Side-chain changes in a minibinder against the toluene tolerance protein Ttg2F

Target, Ttg2F from Gammaproteobacteria: MQTDHIEQRLSEHFPESDVAVSGDGSHFDVRVVSAAFAGLRAVKRQQLVYAAVNDWIRDGSLHAINIKAITPEEAQA

Starting binder, 78 residues: SLRREAANELKKILKEAESGPVDDSIFEKLQNVLEKFKASEEALIILEITIYNFLMALEESPQAAINAIKEGIRKLEQ

The two are predicted to dock like this:
Amino acid sequence: MQTDHIEQRLSEHFPESDVAVSGDGSHFDVRVVSAAFAGLRAVKRQQLVYAAVNDWIRDGSLHAINIKAITPEEAQA
Amino acid sequence: SLRREAANELKKILKEAESGPVDDSIFEKLQNVLEKFKASEEALIILEITIYNFLMALEESPQAAINAIKEGIRKLEQ
């Protein structure tokens, strides 16, 4: 799995978001900045991001990601 | 071993989840275990999968999320 593929999928899933993905092919750090997270608690934000890549996790193409899911207002700090 | 130590930490979280709500607090504790054992590649992979399974199972029910923790413990102890 490549970082560009994850970034593209997440950008498509979260329109008008800022997405950054880094990693070494085994472990990925994912940062998603989206207004969609406003008012959502941490568990729900995680669930929304995982929903975008669930098929890859289930088939083994992507086995683990570390997600930071924040709003644009939170990102300005 | 680091895997066994991680399993012991998950057992503490499991006991708490079985006696109270399965919510953001439980999720945060799972993430803390992942950070604590981040240096062990074997434990890290299992913990990351465990957290993913926990989050997905929680959409179904609190008991399904508890079962995901139990599965993570079993994998760590193998």
């Amino acid at each position: 799995m490549q970082t560009d593929h994850i970034e593209q999928r997440l950008s498509e899933h979260f329109p008008e978001s800022d997405v950054a993905v880094s990693g070494d092919g085994s472990h990925f750090d994912v940062r998603v900045v989206s207004a969609a997270f406003a008012g959502l608690r941490a568990v729900k934000r995680q669930q929304l991001v995982y929903a975008a890549v669930n098929d890859w996790i289930r088939d083994g193409s992507l086995h683990a990601i570390n997600i930071k899911a924040i709003t644009p207002e939170e990102a300005q700090a | 071993s680091l895997r066994r130590e991680a399993a012991n930490e998950l057992k503490k979280i499991l006991k708490e989840a079985e006696s109270g709500p399965v919510d953001d607090s439980i999720f945060e504790k799972l993430q803390n275990v992942l950070e604590k054992f981040k240096a062990s590649e074997e434990a890290l992979i299992i913990l990351e999968i465990t957290i993913y399974n926990f989050l997905m199972a929680l959409e179904e029910s609190p008991q399904a999320a508890i079962n995901a923790i139990k599965e993570g413990i079993r994998k760590l102890e193998q």

The site comprised a helical face of the target, carrying Val43, Gln46, Gln47, Tyr50 and Ile57, together with the strand beginning at Ala64 and loop residues including His27, Arg41 and His63. The binder initially met it with Asp24 and Phe27 from helix 2 and with Leu44, Glu48, Tyr52, Leu55, Met56 and Glu59 from helix 3. All structures and effects on binding were computed, and none was measured. Each mutant was made from and compared with the best design so far, called the template.

1. In terms of predicted binding, Y52H with L55H was a large step backward from the template. Binder Tyr52 had rested against target Tyr50 and Ile57 and hydrogen-bonded to Asn54, while binder Leu55 had covered target Val43, Gln46 and Tyr50. The mutant could not be placed reliably. The more polar histidines probably suited this largely nonpolar surface poorly, although their effects could not be separated.

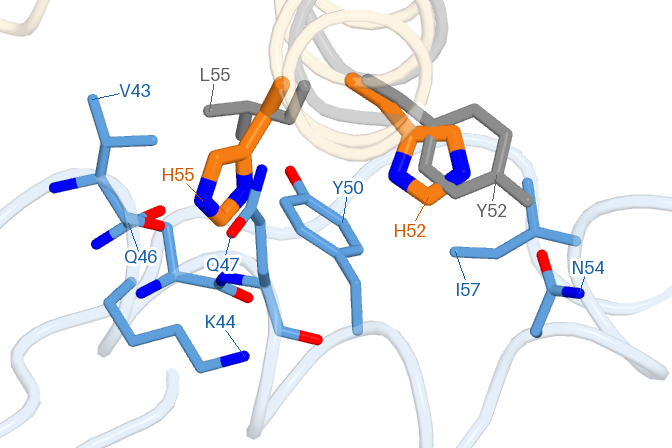
Y52H and L55H, laid onto the earlier pose near target Val43, Gln46, Tyr50 and Ile57, with old side chains gray, new ones orange and target residues blue. Each close-up shows one of several predicted models, with close polar atoms joined by dashes; the discussion ignores those that don't recur across predictions.

2. According to the model, F27D with E59W likely diminished binding. Binder Phe27 had lain against target Ala42, Val43 and Gln46, and binder Glu59 against target Gln47. No dependable pose emerged. Placing a carboxylate on a nonpolar patch was a plausible cause, but the bulky tryptophan may also have contributed.

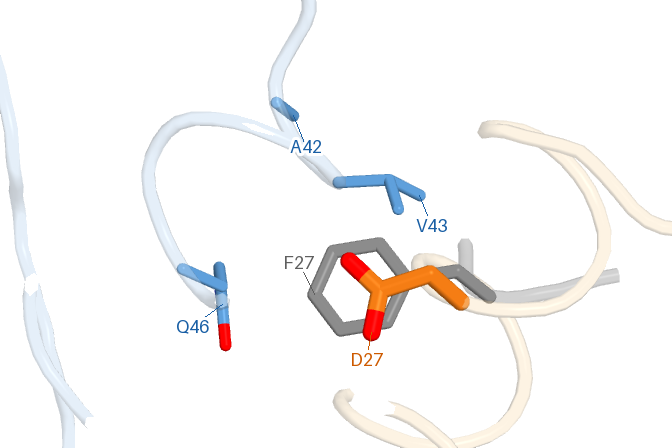
F27D beside target Ala42, Val43 and Gln46.

3. The computed effect of E41N with L55I was to leave binding about as it was. Binder Ile55 kept the leucine's place against target Val43, Gln46 and Tyr50 and packed against Gln47, suggesting that another branched aliphatic residue was acceptable. Binder position 41, in helix 3, lost only a glancing contact with target His27. Neither change was retained.

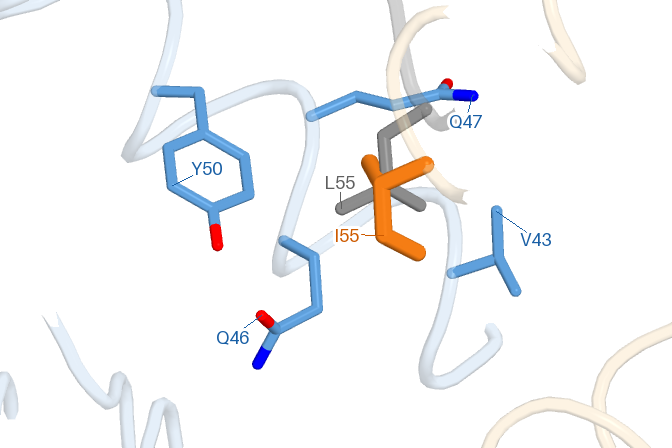
L55I beside target Val43, Gln46, Gln47 and Tyr50.

4. As modelled, L55N was a large loss for binding. Binder Leu55 had sat among target Val43, Gln46 and Tyr50, with a backbone hydrogen bond to Gln47, whereas the mutant had no convincing placement. Asparagine is close to leucine in size but polar, so this single change pointed to a need for nonpolar character at position 55.

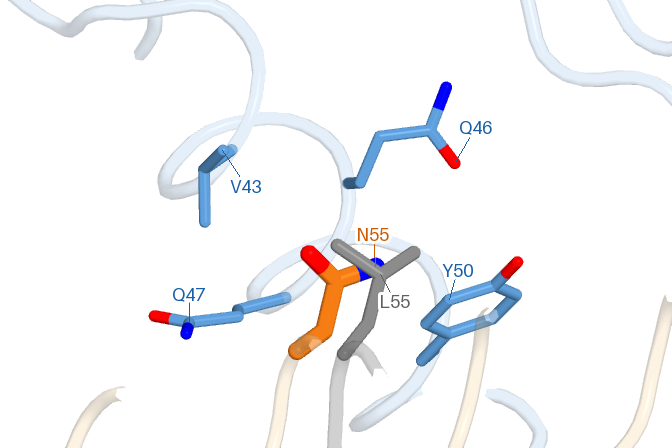
L55N beside target Val43, Gln46, Gln47 and Tyr50.

5. When F27E and I45S were introduced, the predicted complex was much weaker, and its geometry was uncertain. Binder Ile45, in helix 3, had only grazed target His63, while binder Phe27 had covered target Ala42, Val43 and Gln46. Exchanging that ring for an acid seemed the likelier cause, although serine could also have destabilized helix 3.

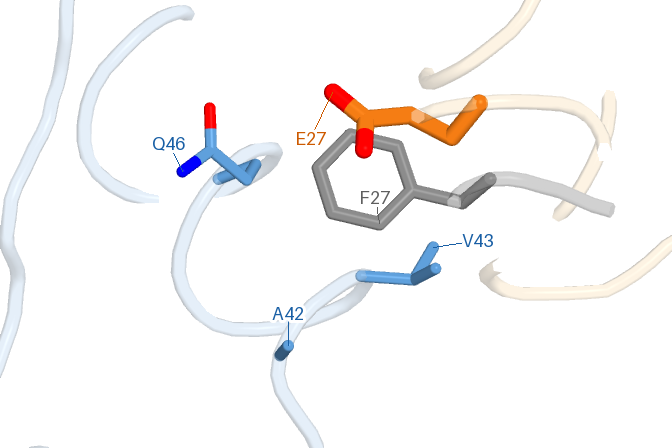
F27E beside target Ala42, Val43 and Gln46.

6. Engagement of the target by the L55M and L58F mutant was predicted to wane. Binder Leu55 had been well seated on the target helix, and Leu58, a turn further along, had only brushed target Val43 and Gln47. Flexible methionine or bulky phenylalanine may have fitted less well, but without a trustworthy pose the contacts could not settle this.

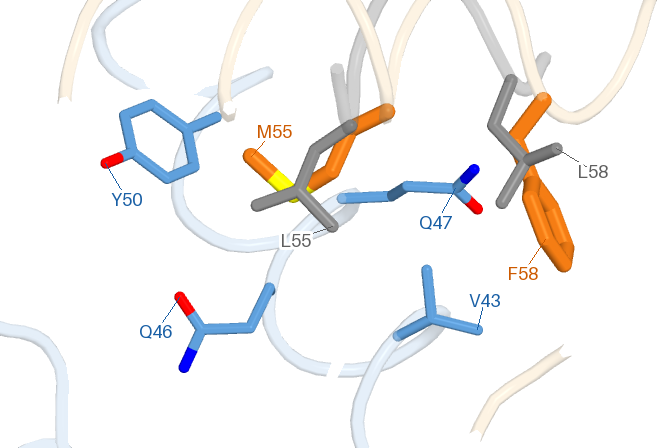
L55M and L58F beside target Val43, Gln46, Gln47 and Tyr50.

7. For predicted binding, L34K was a large improvement over the template. Binder Leu34, in helix 2, had made no lasting target contact, whereas lysine hydrogen-bonded to target Tyr50 and the backbone of Ile65. Binder Glu48 also gained a hydrogen bond to target Tyr50, although some packing was lost, including that of binder Leu44 on target His27. The long, amine-tipped side chain apparently reached polar groups that leucine could not use. This mutant became the template.

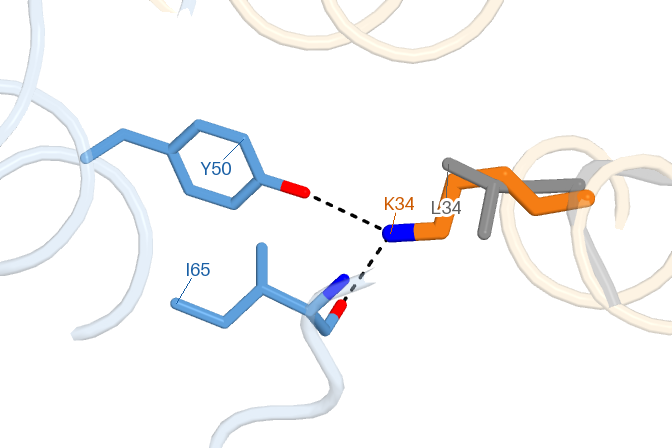
L34K near target Tyr50 and Ile65, with the old binder laid onto the new pose.

8. The model indicated that F27N with I51T likely diminished binding greatly. Binder Asn27 still touched target Val43 and hydrogen-bonded to Gln46, and binder Thr51, in helix 3, met target Tyr50 as isoleucine had. The partners were thus preserved, but the smaller, more polar side chains presumably buried less nonpolar surface against them.

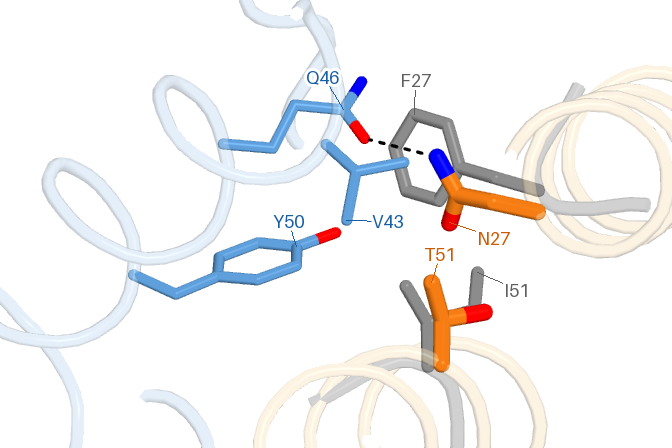
F27N and I51T beside target Val43, Gln46 and Tyr50.

9. The predicted effect of E41K with L55V was to boost binding. Binder Val55 kept the packing against target Gln46, Gln47 and Tyr50, while binder Lys41 touched target His63 less than glutamate had. Binder Asp24 gained hydrogen bonds to the backbone of target Ala42 and Val43, and binder Lys34 lost its bond to target Tyr50. The compact valine may have let the helices settle differently, but neither change was tested alone. Both were carried forward.

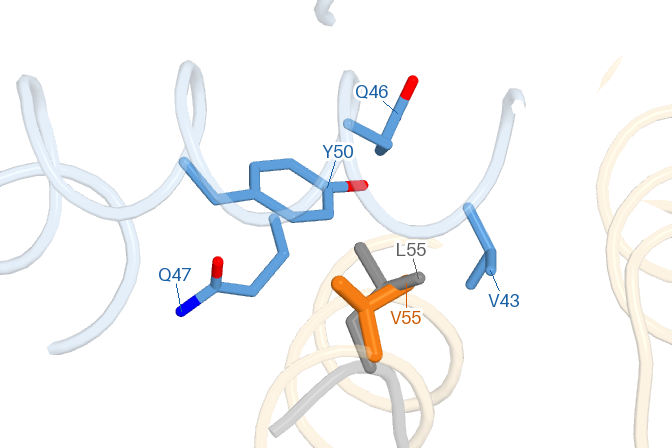
L55V beside target Val43, Gln46, Gln47 and Tyr50.

10. In the calculations, E48M was a large loss for binding. Binder Glu48 had touched target His63 and hydrogen-bonded to Tyr50 and the backbone of Ile65. Methionine offered only packing against target Ala64 and Ile65, and binder Leu44 and Ile51 lost contact with target Ala64 and Tyr50, respectively. The new packing apparently did not repay these losses.

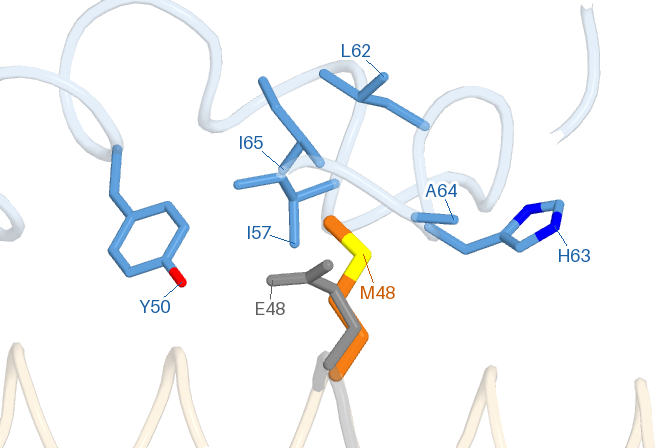
E48M beside target Tyr50, His63, Ala64 and Ile65.

11. With F27D and F54V introduced, the modelled complex was weaker. Binder Asp27 touched target Val43 and hydrogen-bonded to Gln46 but no longer reached Ala42, and binder Asp24 lost its bonds to the target backbone. Binder position 54, in helix 3, gave up only a marginal contact with target Val43. Removal of the Phe27 ring was again the likelier explanation.

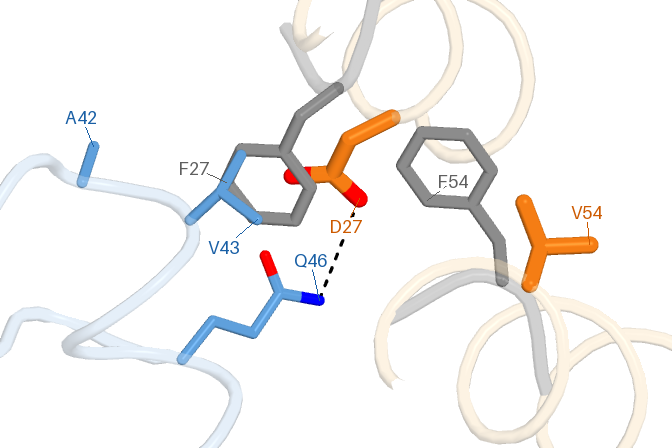
F27D and F54V beside target Ala42, Val43 and Gln46.

12. Predicted engagement of the target by the Y52R mutant persisted essentially unchanged. Binder Arg52 kept the tyrosine's packing against target Tyr50 and Ile57, gave up Asn54 and Arg58, and hydrogen-bonded to the backbone of His63. The binder shifted, and its Lys41 formed a salt bridge with target Asp24. Gains and losses seemed to cancel, and the template kept Tyr52.

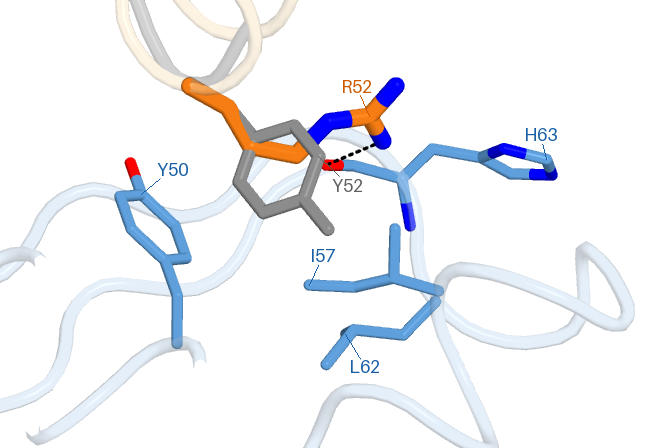
Y52R near target Tyr50, Ile57 and His63, with the old binder laid onto the new pose.

13. In terms of computed binding, E48W was a step backward from the template. Binder Trp48 spread over target Ile57, His63, Ala64 and Ile65 and kept a hydrogen bond to the Ile65 backbone, though not to Tyr50. Binder Lys34, Leu44 and Ile51 each lost a contact, suggesting that the large ring was accommodated at its neighbours' expense.

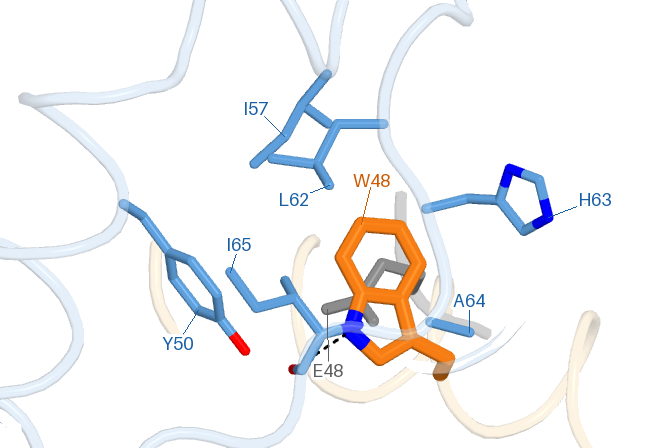
E48W beside target Tyr50, Ile57, His63, Ala64 and Ile65.

14. According to the model, K41P likely had no appreciable effect on binding. Binder Lys41 had only skimmed target His63, and proline made no persistent contact. Proline was probably tolerated because the position lay at the start of helix 3, where a backbone NH is not needed for helical hydrogen bonding. The template kept Lys41.

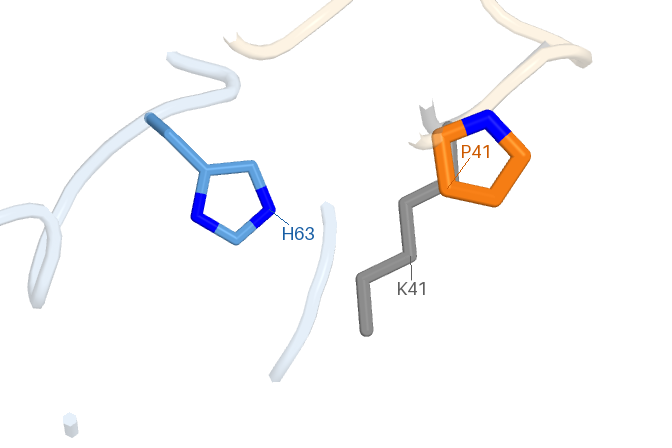
K41P beside target His63.

15. The modelled effect of L44F was to reduce binding sharply. Binder Leu44 had rested on target Ala64, whereas phenylalanine lay against His27. Binder Glu48 switched its hydrogen bond from target Tyr50 to His27, and binder Lys34 moved from the target Ile65 backbone to Asn66. The larger ring seemed to impose a less favorable arrangement along the strand.

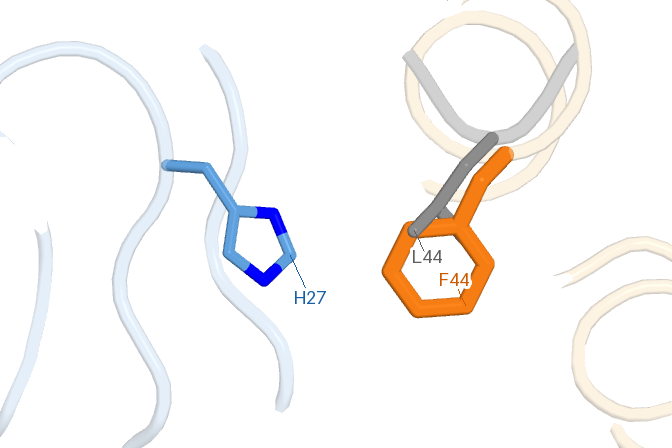
L44F near target His27, with the old binder laid onto the new pose.

16. As predicted by the model, E48L was a gain for binding. Binder Leu48 gave up the glutamate's hydrogen bonds and nestled against target His27, Ala64, Ile65 and Asn66, while binder Lys34 traded the target Ile65 backbone for a bond to Asn66. Since methionine and tryptophan had both done worse than glutamate, the benefit probably came from leucine's compact, branched shape rather than hydrophobicity alone. The change entered the template.

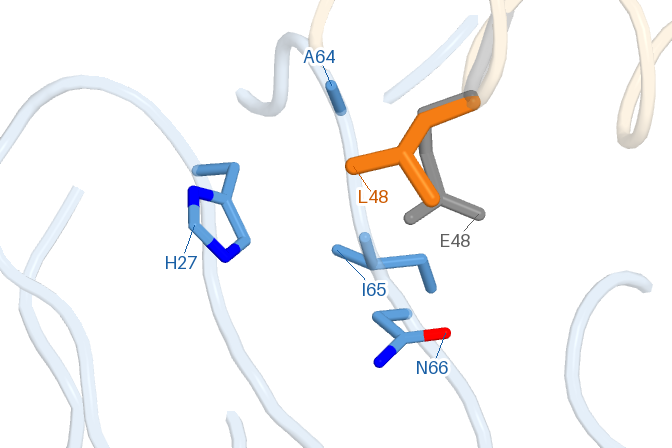
E48L near target His27, Ala64, Ile65 and Asn66, with the old binder laid onto the new pose.

17. When S40D and Y52R were introduced, the predicted complex was tighter. Binder Arg52 again lay on target Tyr50 and Ile57 and bonded to the His63 backbone in place of Asn54, and binder Ile49 gained contact with target Ala64. Binder position 40, in a loop, had no stable target contact before or after, although aspartate might stabilize the start of helix 3. Y52R alone had been neutral earlier, so the gain could have reflected Asp40, the presence of Leu48, or the combination. Both changes were kept.

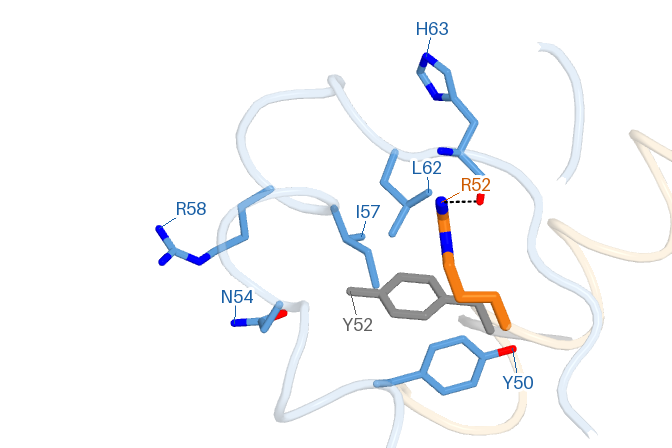
Y52R beside target Tyr50, Asn54, Ile57 and His63.

The best design was mutant 17, which carried L34K, S40D, E41K, E48L, Y52R and L55V. Its interface was modelled with confidence, and it was predicted to bind far better than the starting binder.

Final binder: SLRREAANELKKILKEAESGPVDDSIFEKLQNVKEKFKADKEALIILLITIRNFVMALEESPQAAINAIKEGIRKLEQ

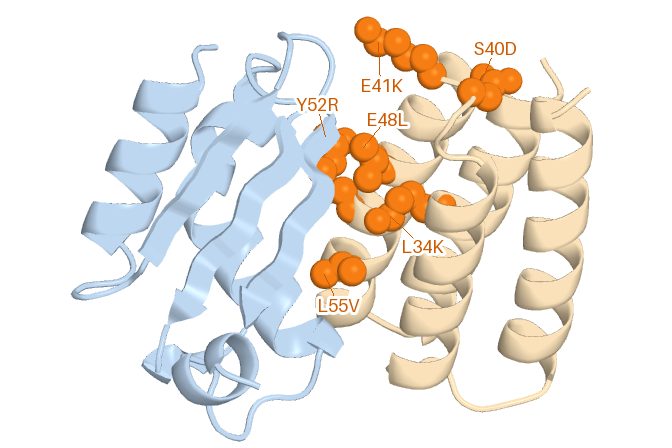
The whole final complex, with the target pale blue, the binder pale orange and side chains that differ from the start as orange spheres.

On the target's helical face, the predictions favored nonpolar cover. Binder Phe27 lay over target Ala42, Val43 and Gln46, and every mutant with a polar or acidic replacement fared worse, although each carried a second change. Binder position 55 called for a branched aliphatic residue against target Gln46, Gln47 and Tyr50, with valine in the best design. Binder position 52 accepted tyrosine or arginine, each able to pack on target Tyr50 and Ile57 while making a hydrogen bond.

Along the strand, the predictions favored lysine at binder position 34, which ended up bonded to target Asn66, and leucine at position 48, against target His27 and Ala64 to Asn66. At the margins, binder Asp24 bonded to the backbone of target Ala42, and binder Lys41 paired with target Asp24, although position 41 had been tolerant in earlier templates. The predictions argued against polar residues at binder positions 27 and 55, phenylalanine at 44, and methionine or tryptophan at 48.